# Fitting a nanobody to a Streptomyces 2'-5' RNA ligase family protein

The surface this nanobody covers is made of beta strands and the loops around them, with histidines and threonines lying among aromatic and aliphatic side chains. It belongs to our target, a 2'-5' RNA ligase family protein from Streptomyces.

Target sequence: MTEQLSARQDGPAEEDGWGDRAGDTALTIPLPALDPLVTTGIRAHATVLYPFLPLVRVRPGSADPDGADTTLRALFASHAPFTLRFAAFREEPGVLFLAPEPPGPLAALTDAVRARWPEAVPYRGIFGPEGLDPHVTVAHGEEFGAVRARLAPALPVACHVTGVRLIVHDGHTWRDRLTYRLGGPARLR

Starting nanobody: EVQLVESGGGLVQAGGSLRLFCAASGFSISNYFMAWLRQAPGKRREWVAMINMRGRTTYADSVKDRFTISRDNAKNTVSLQMNSLKPEDTAIYFCAALTWAGNTGSFKVTHWGQGTQVTVSS

A model of the two together, with the target as the first chain:
């Protein structure tokens, strides 16, 4: 048996090669109540920060005080759980999406992470240093009238957010690694 | 019929420059992120440069400050200016149109070009 395998990427229909490498990480919020509205083949989510630090710097699950895991845990524990409402579709060129109401609690998580690790540039800079406003992608394409009409009866949707997920790229796909729980006063009820 | 057609590849000496072009037909690039990727023999296809719908760009570290991607929506074209070329830049270069996938910044390639060979001699 060969101890070394040659890696070969097949044709362009496989889109998992955009710059992502084994050990890359990201911070996301799954929003399963929105899964029925998403047509991309990927479960509904909002992004807190992509890309985040390399896995070797995060050191998830360790007691390492130099690792980002300890700092992330404390950071997210200082933010209360929150509810987001999604009531209307929005469009930009090429994309149909939902914007959370209010956007502030999600934006605050991104701001806090970025303030601590300014080297983690949102979307590798393709949207500028601020990245994108909070959103959930629904569809890609050039025309959204039919999709909007078909999905509109499912709105509004409320989503309760209790944690932020660390995902890790394994060289082929993104894998869930762990969830950082939100904390603060809401937990005392 | 939808096509992306690359041109401008060829043989060039190390330290030289080359400009690649990509012409789109059958769709408007104005609604897409446009990118250049490359694949060297025996290597995985790797991202080189991307340009968003409004002209903002990002580059792989290996080509940063040497390569410049640009787009002309009116002519439906994308180009890649490659300066200070190295033998390591030898590859087939592909033009691609992408949509934002939404999952942690993944992009889906909607259309691929056929590729153009760039060979950098030492």
């Amino acid at each position: 048996m060969t101890e070394q395998l040659s890696a070969r990427q097949d044709g362009p229909a496989e889109e998992d090669g955009w710059g992502d490498r084994a050990g890359d990480t990201a911070l996301t919020i799954p929003l399963p109540a929105l899964d029925p509205l998403v047509t991309t083949g990927i479960r509904a989510h909002a992004t807190v920060l992509y890309p985040f630090l390399p896995l070797v710097r995060v050191r998830p699950g360790s007691a390492d005080p130099d690792g980002a895991d300890t700092t992330l845990r404390a950071l997210f524990a200082s933010h209360a759980p929150f509810t987001l409402r999604f009531a209307a579709f929005r469009e930009e060129p090429g994309v149909l999406f939902l914007a959370p109401e209010p956007p502030g609690p999600l934006a605050a998580l991104t701001d806090a992470v970025r303030a601590r690790w300014p080297e983690a540039v949102p979307y590798r800079g393709i949207f500028g240093p601020e990245g994108l406003d909070p959103h959930v992608t629904v569809a890609h394409g050039e025309e959204f009238g039919a999709v909007r009409a078909r999905l509109a009866p499912a709105l509004p949707v409320a989503c309760h957010v209790t944690g932020v997920r660390l995902i890790v790229h394994d060289g082929h796909t993104w894998r869930d690694r762990l969830t950082y729980r939100l904390g603060g006063p809401a937990r005392l009820r | 019929e939808v096509q992306l057609v690359e041109s401008g590849g060829g043989l060039v000496q190390a330290g030289g420059s080359l400009r690649l072009f990509c012409a789109a037909s059958g769709f408007s690039i104005s609604n897409y992120f446009m990118a250049w990727l490359r694949q060297a023999p025996g290597k995985r296809r790797e991202w080189v440069a991307m340009i968003n719908m409004r002209g903002r760009t990002t580059y792989a570290d290996s080509v940063k400050d040497r390569f410049t991607i640009s787009r002309d929506n009116a002519k439906n074209t994308v180009s890649l200016q490659m300066n200070s070329l190295k033998p390591e830049d030898t590859a087939i270069y592909f033009c691609a149109a992408l949509t934002w996938a939404g999952n942690t910044g993944s992009f889906k390639v909607t259309h691929w070009g056929q590729g153009t060979q760039v060979t950098v001699s030492s």

Each round makes one change to the best design so far and ranks the variant against it. Every structure and binding verdict here comes from computation, not experiment. Residues are numbered sequentially along each chain, without an antibody numbering scheme.

## CDR3 and CDR2, facing the target's strands and loops

Round 1. The binder's Ala101, in CDR3, hydrogen-bonds through its backbone to target His140. Would the A101L variant bind better or worse?

Result: Neither; predicted binding is about the same.

Leucine keeps the hydrogen bond and adds packing against His140 as the pose shifts. The added contact brings no clear gain, so alanine stays.

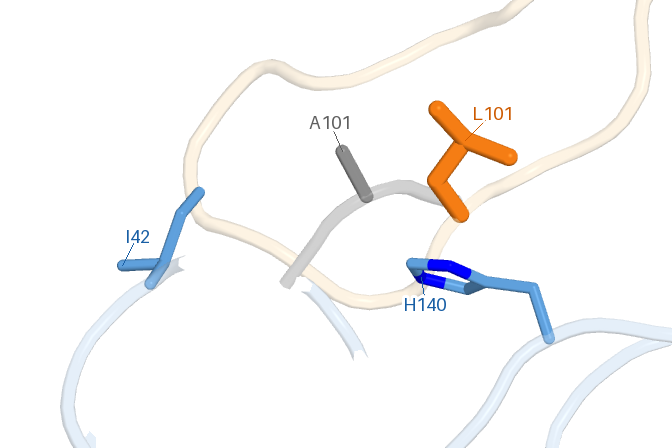
A101L, with the old side chain in gray, the new one in orange, and target Ile42 and His140 in blue. Dashes in these pictures mark polar contacts in a single prediction; a bond that most other predictions lack is treated as absent in the text.

Round 2. The binder's Met50, in CDR2, rests against target Trp18 and Ile126. Does M50Q leave affinity intact?

Result: No, predicted affinity drops.

The variant cannot be placed reliably, so its contacts are unknown. A polar amide is plausibly a poor substitute for methionine between hydrophobic neighbors. Met50 stays.

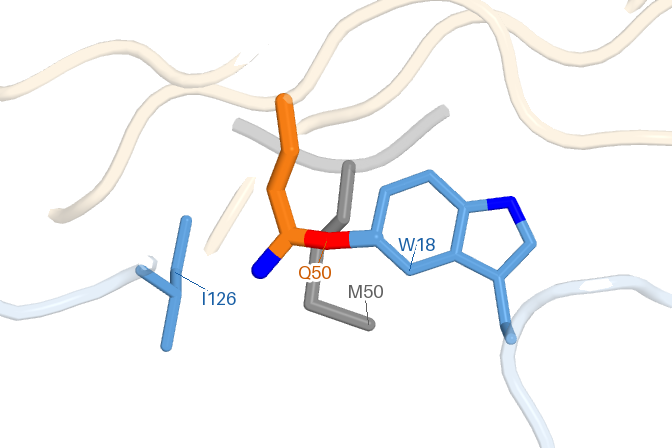
M50Q beside target Trp18 and Ile126.

## Polar side chains in CDR1 and CDR3

Round 3. The binder's Asn31, in CDR1, only grazes target Pro93 and Gly94. Suppose we swap in N31H: is that an upgrade?

Result: No, the prediction is more of a wash.

Histidine just brushes Pro93. Elsewhere, binder Asn103 gains hydrogen bonds to the backbones of target His45 and Thr137, while binder Thr104 loses its packing against target Tyr50. The change is set aside.

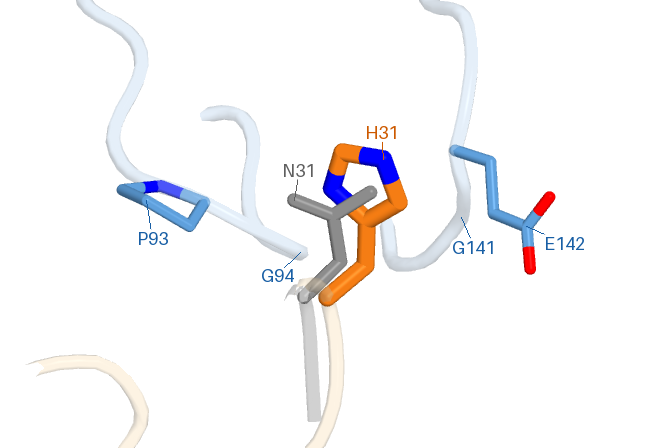
N31H near target Pro93, Gly94, Gly141 and Glu142.

Round 4. The binder's Asn103, in CDR3, sits against target His45. How should N103Y rank against the best design so far?

Result: Level with it in predicted binding.

Tyrosine reaches target Ile167 and Trp174 as well as His45, and other contacts appear, including a hydrogen bond from binder Ser106 to target Asp20. The contacts do not explain why nothing is gained. Asn103 remains.

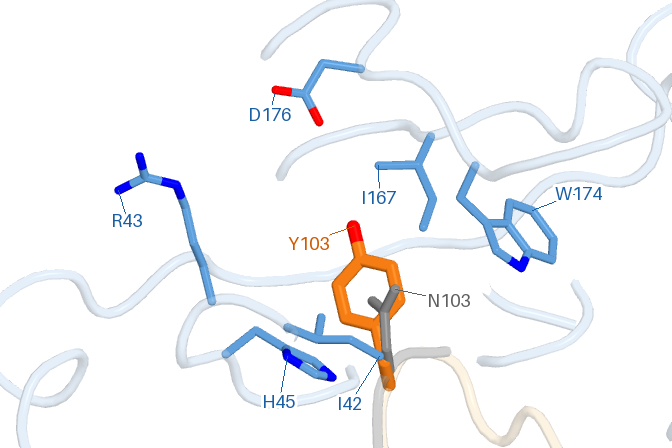
N103Y with target His45, Ile167 and Trp174.

Round 5. The binder's Lys108, in CDR3, hydrogen-bonds to the backbone of target Thr40. Is K108H expected to enhance or reduce affinity?

Result: It is expected to do neither.

Histidine gives up that bond and scarcely reaches target Glu14. Binder Trp100 and Trp112 pick up packing against target His135 and Gly11, respectively. The lost bond may be worth little, and the change is not kept.

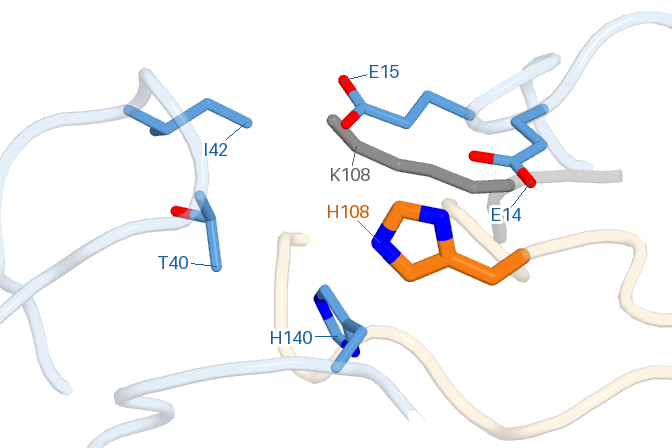
K108H near target Glu14, Glu15 and Thr40.

Round 6. Binder Lys108 therefore still has its bond to target Thr40. Would K108R make the binder better?

Result: Probably not; modelled binding looks unchanged.

Arginine keeps the positive charge but lies against target Glu15 instead. With lysine, histidine and arginine ranking alike, the Thr40 bond looks dispensable. Lysine stays.

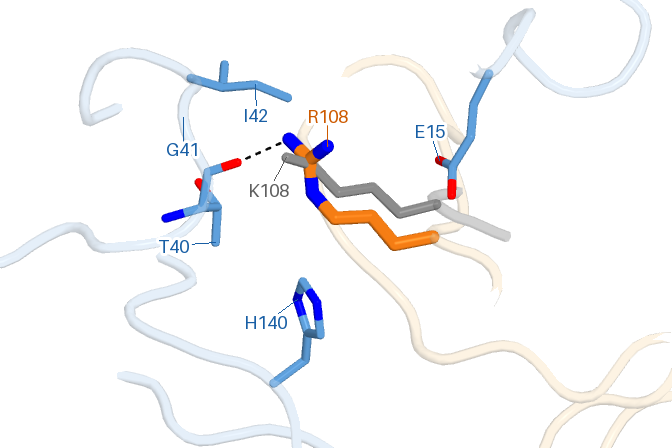
K108R near target Glu15, Thr40 and Ile42.

Round 7. The binder's Tyr32, in CDR1, hydrogen-bonds to target Glu142. Would the Y32D variant bind better or worse?

Result: Neither; it is computed to bind about as well.

Aspartate finds no lasting partner on the target. The pose shifts, and binder Leu98 meets target Trp18. Either the tyrosine's bond matters little or the new packing offsets its loss. Tyr32 is retained.

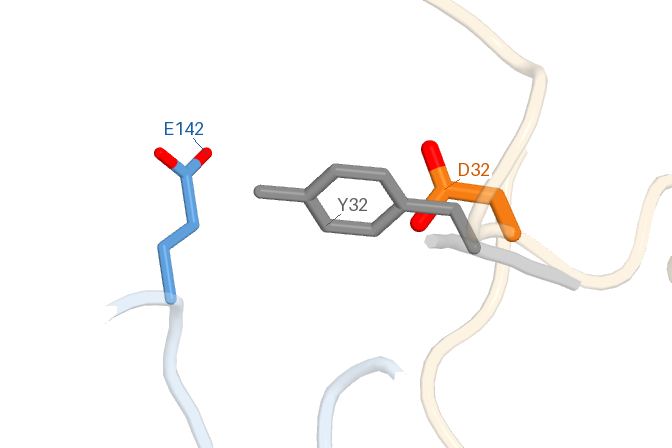
Y32D beside target Glu142.

## The middle of CDR3, against the target's strands

Round 8. The binder's Gly102 makes only glancing contact with target His45, Thr47 and Thr137. Does G102R leave affinity intact?

Result: No, affinity is predicted to fall.

No trustworthy pose emerges. A likely explanation is that glycine lets the loop lie close to the strands, leaving little room for a long, charged side chain. Glycine stays.

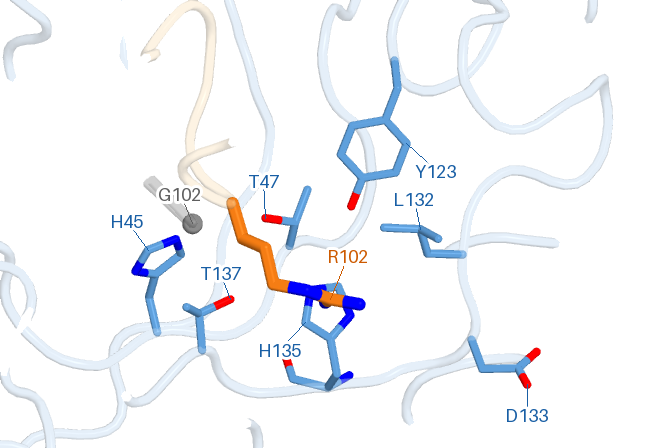
G102R laid onto the earlier design's pose, among target His45, Thr47, His135 and Thr137.

Round 9. The binder's Thr104 touches target Tyr50 and Ile167 and hydrogen-bonds to target Trp174. Would swapping in T104L be an upgrade?

Result: Yes, a large upgrade in predicted binding.

The pose shifts, and leucine nestles against target Thr47, Tyr50 and Trp174. The hydrogen bond and the Ile167 contact are gone, which suggests that this aromatic patch is better served by a larger nonpolar side chain than by a hydroxyl. T104L is carried forward.

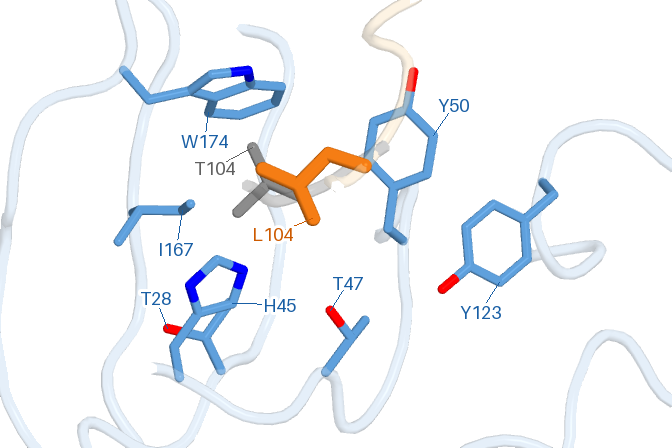
T104L among target Thr47, Tyr50, Ile167 and Trp174.

Round 10. With Leu104 in place, binder Ala101 only skims target Val95, Thr137 and His140. How should A101L rank against this design?

Result: Above it in predicted binding.

The pose moves again, and leucine packs against His140 and makes a backbone hydrogen bond to it. Binder Asn103 trades packing for a hydrogen bond with target His45, while binder Leu104 leaves target Thr47.

The same change is neutral in round 1, where alanine already has the backbone bond. Leucine may help here because it reseats a stretch of loop that T104L has loosened. A101L is carried forward too.

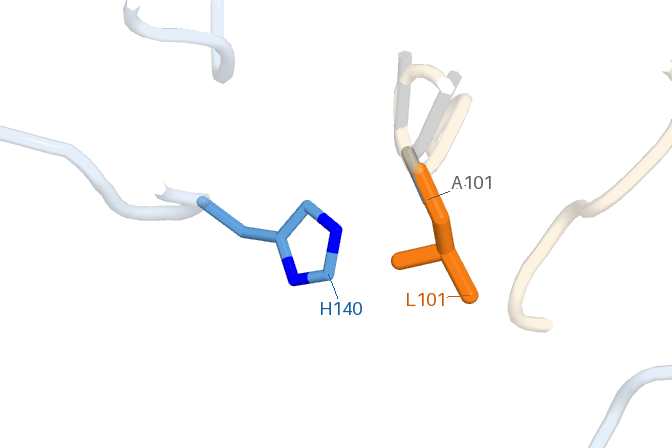
A101L beside target His140.

## CDR2 and CDR3, along the target's loops

Round 11. The binder's Arg56, in CDR2, now lies against target Ile126 and Gly128. Is R56Y expected to enhance or reduce affinity?

Result: It is expected to enhance it.

Tyrosine spans target Ile126, Phe127, Gly128 and Pro129, and a shift in pose brings binder framework residue Leu37 onto target Pro12. A flat ring probably suits this nonpolar stretch better than a flexible, charged chain. R56Y joins T104L and A101L in the best design so far.

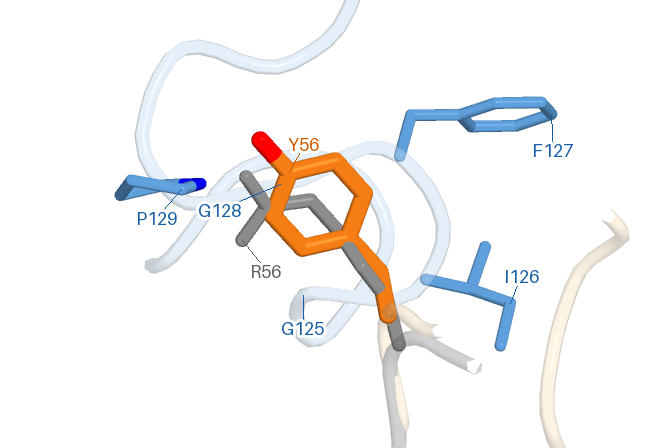
R56Y along target Ile126, Phe127, Gly128 and Pro129.

Round 12. The backbone of binder Gly105, in CDR3, hydrogen-bonds to target Tyr50. Would G105V make the binder better?

Result: Probably not; predicted binding looks worse.

Valine presses against target Tyr50 and Tyr123, and its backbone bonds to that of target Trp18 instead. Gains elsewhere include a salt bridge from binder Asp61 to target Arg21, but binder Met53, Thr58 and Trp100 lose their packing with target Pro93, Trp18 and Phe97, respectively. Making room for valine seems to cost more than it returns, so glycine stays.

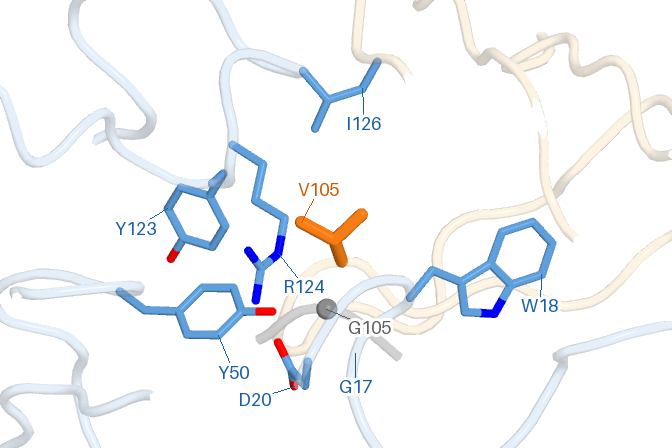
G105V among target Trp18, Tyr50 and Tyr123.

## CDR3 beside the target's histidines

Round 13. The binder's Asn103 now leans on target Ile42 and hydrogen-bonds to target His45. Would the N103V variant bind better or worse?

Result: Neither; the prediction is about the same.

Valine keeps the Ile42 contact without the hydrogen bond, and binder Leu37 slips off target Pro12. Together with the earlier tyrosine result, this suggests a tolerant position. Asparagine stays.

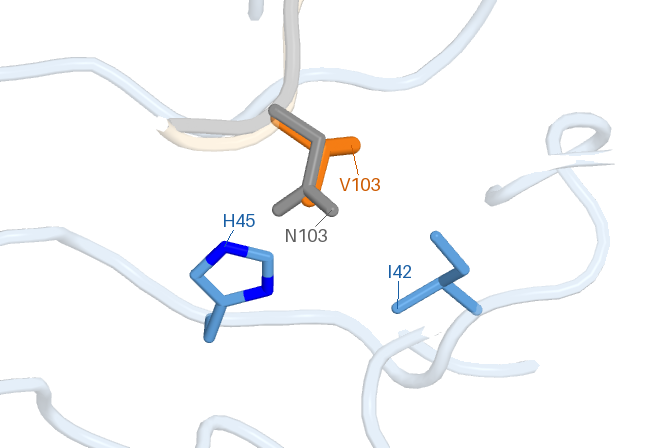
N103V beside target Ile42 and His45.

Round 14. The binder's Gly102 now makes a backbone hydrogen bond to target Thr137. Does G102N leave affinity intact?

Result: No, predicted affinity drops sharply.

Asparagine keeps that bond, adds one to target His135, and packs against target Val95 and Thr137. However, the pose shifts: binder Trp100 trades target Phe97 for Tyr123, and binder Leu37 and Met53 part from target Pro12 and Pro93. Since arginine also fares worse here, the likely problem is fitting a side chain into this spot. Gly102 is retained.

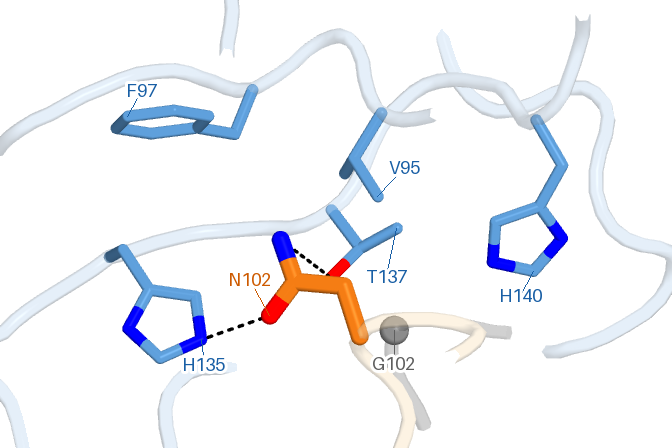
G102N among target Val95, Phe97, His135 and Thr137.

## CDR2 and CDR3 beside the target's aromatic rings

Round 15. The binder's Tyr56 covers the target loop from Ile126 to Pro129. Suppose Y56L goes in: is that an upgrade?

Result: No, a predicted downgrade.

Leucine holds on to Phe127 alone, and binder Trp100 loses target Phe97. Being hydrophobic is apparently not enough; the ring's breadth probably gives tyrosine its edge over both leucine and arginine. Tyr56 stays.

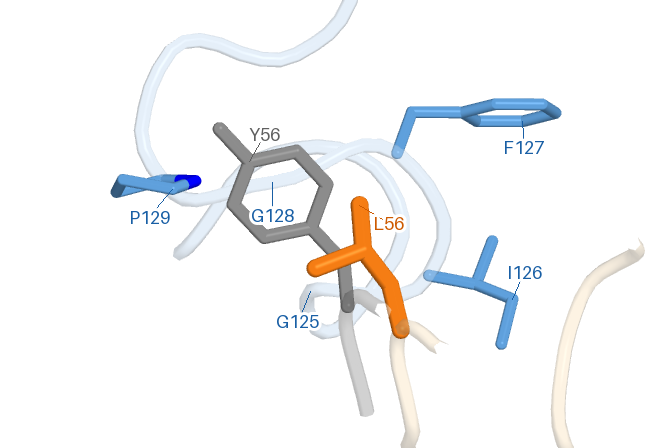
Y56L along target Ile126, Phe127, Gly128 and Pro129.

Round 16. The binder's Leu104 rests against target Tyr50 and Trp174. How should L104M rank against the best design so far?

Result: Level with it in computed binding.

Methionine keeps both aromatic partners and reaches target Ala26, while binder Leu37 loses target Pro12. The patch seems to accept either nonpolar side chain, and leucine remains.

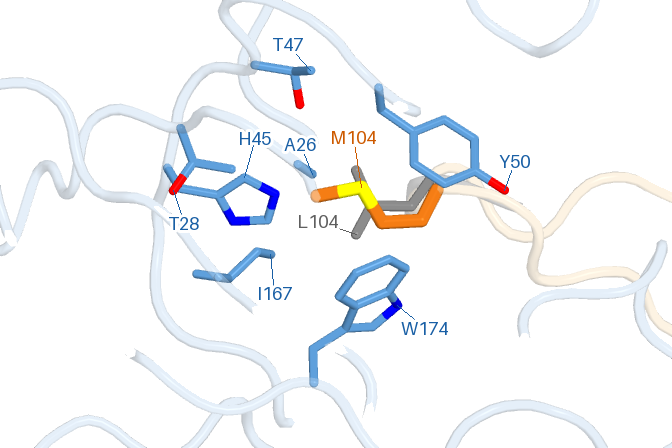
L104M among target Ala26, Tyr50 and Trp174.

## The whole interface

The best design overall carries R56Y, A101L and T104L. It is predicted to bind far better than the start, and its interface is modelled with confidence.

Final nanobody: EVQLVESGGGLVQAGGSLRLFCAASGFSISNYFMAWLRQAPGKRREWVAMINMRGYTTYADSVKDRFTISRDNAKNTVSLQMNSLKPEDTAIYFCAALTWLGNLGSFKVTHWGQGTQVTVSS

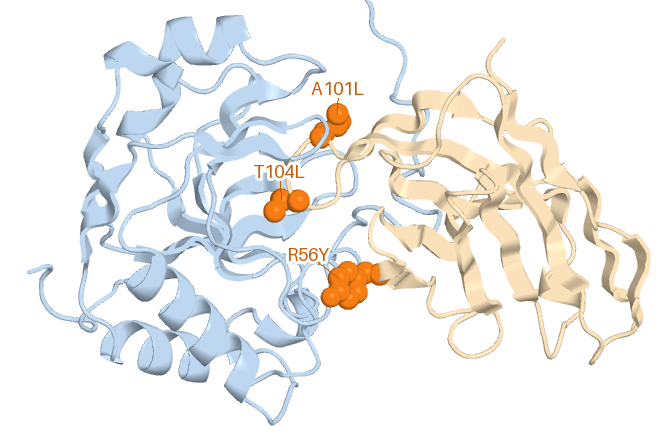
The final complex, with the target in pale blue, the binder in pale orange, and the side chains that differ from the start as orange spheres.

The predictions favor a CDR3 that combines nonpolar side chains with glycines. Binder position 104 does best with leucine or methionine against target Tyr50 and Trp174. Leucine at binder 101, against target His140, helps once Leu104 is present, so a neutral change can be worth revisiting after the pose moves. Glycine is favored at binder 102 and 105, where the backbone bonds to target Thr137 and Tyr50.

In CDR2, the predictions favor tyrosine at 56, spread across the target's Ile126 to Pro129 loop, and methionine over glutamine at 50, against target Trp18 and Ile126. Binder Phe33, Trp47, Trp100 and Phe107 also cover hydrophobic target residues, though no round tests them. Binder positions 31, 32, 103 and 108 look indifferent to the changes tried.

The predictions argue against adding bulk at binder Gly102 or Gly105, putting a polar side chain at 50 or 104, and giving up the ring at 56. They also caution against judging a change by its own new contacts, since a side chain can gain neighbors while the design as a whole ranks lower.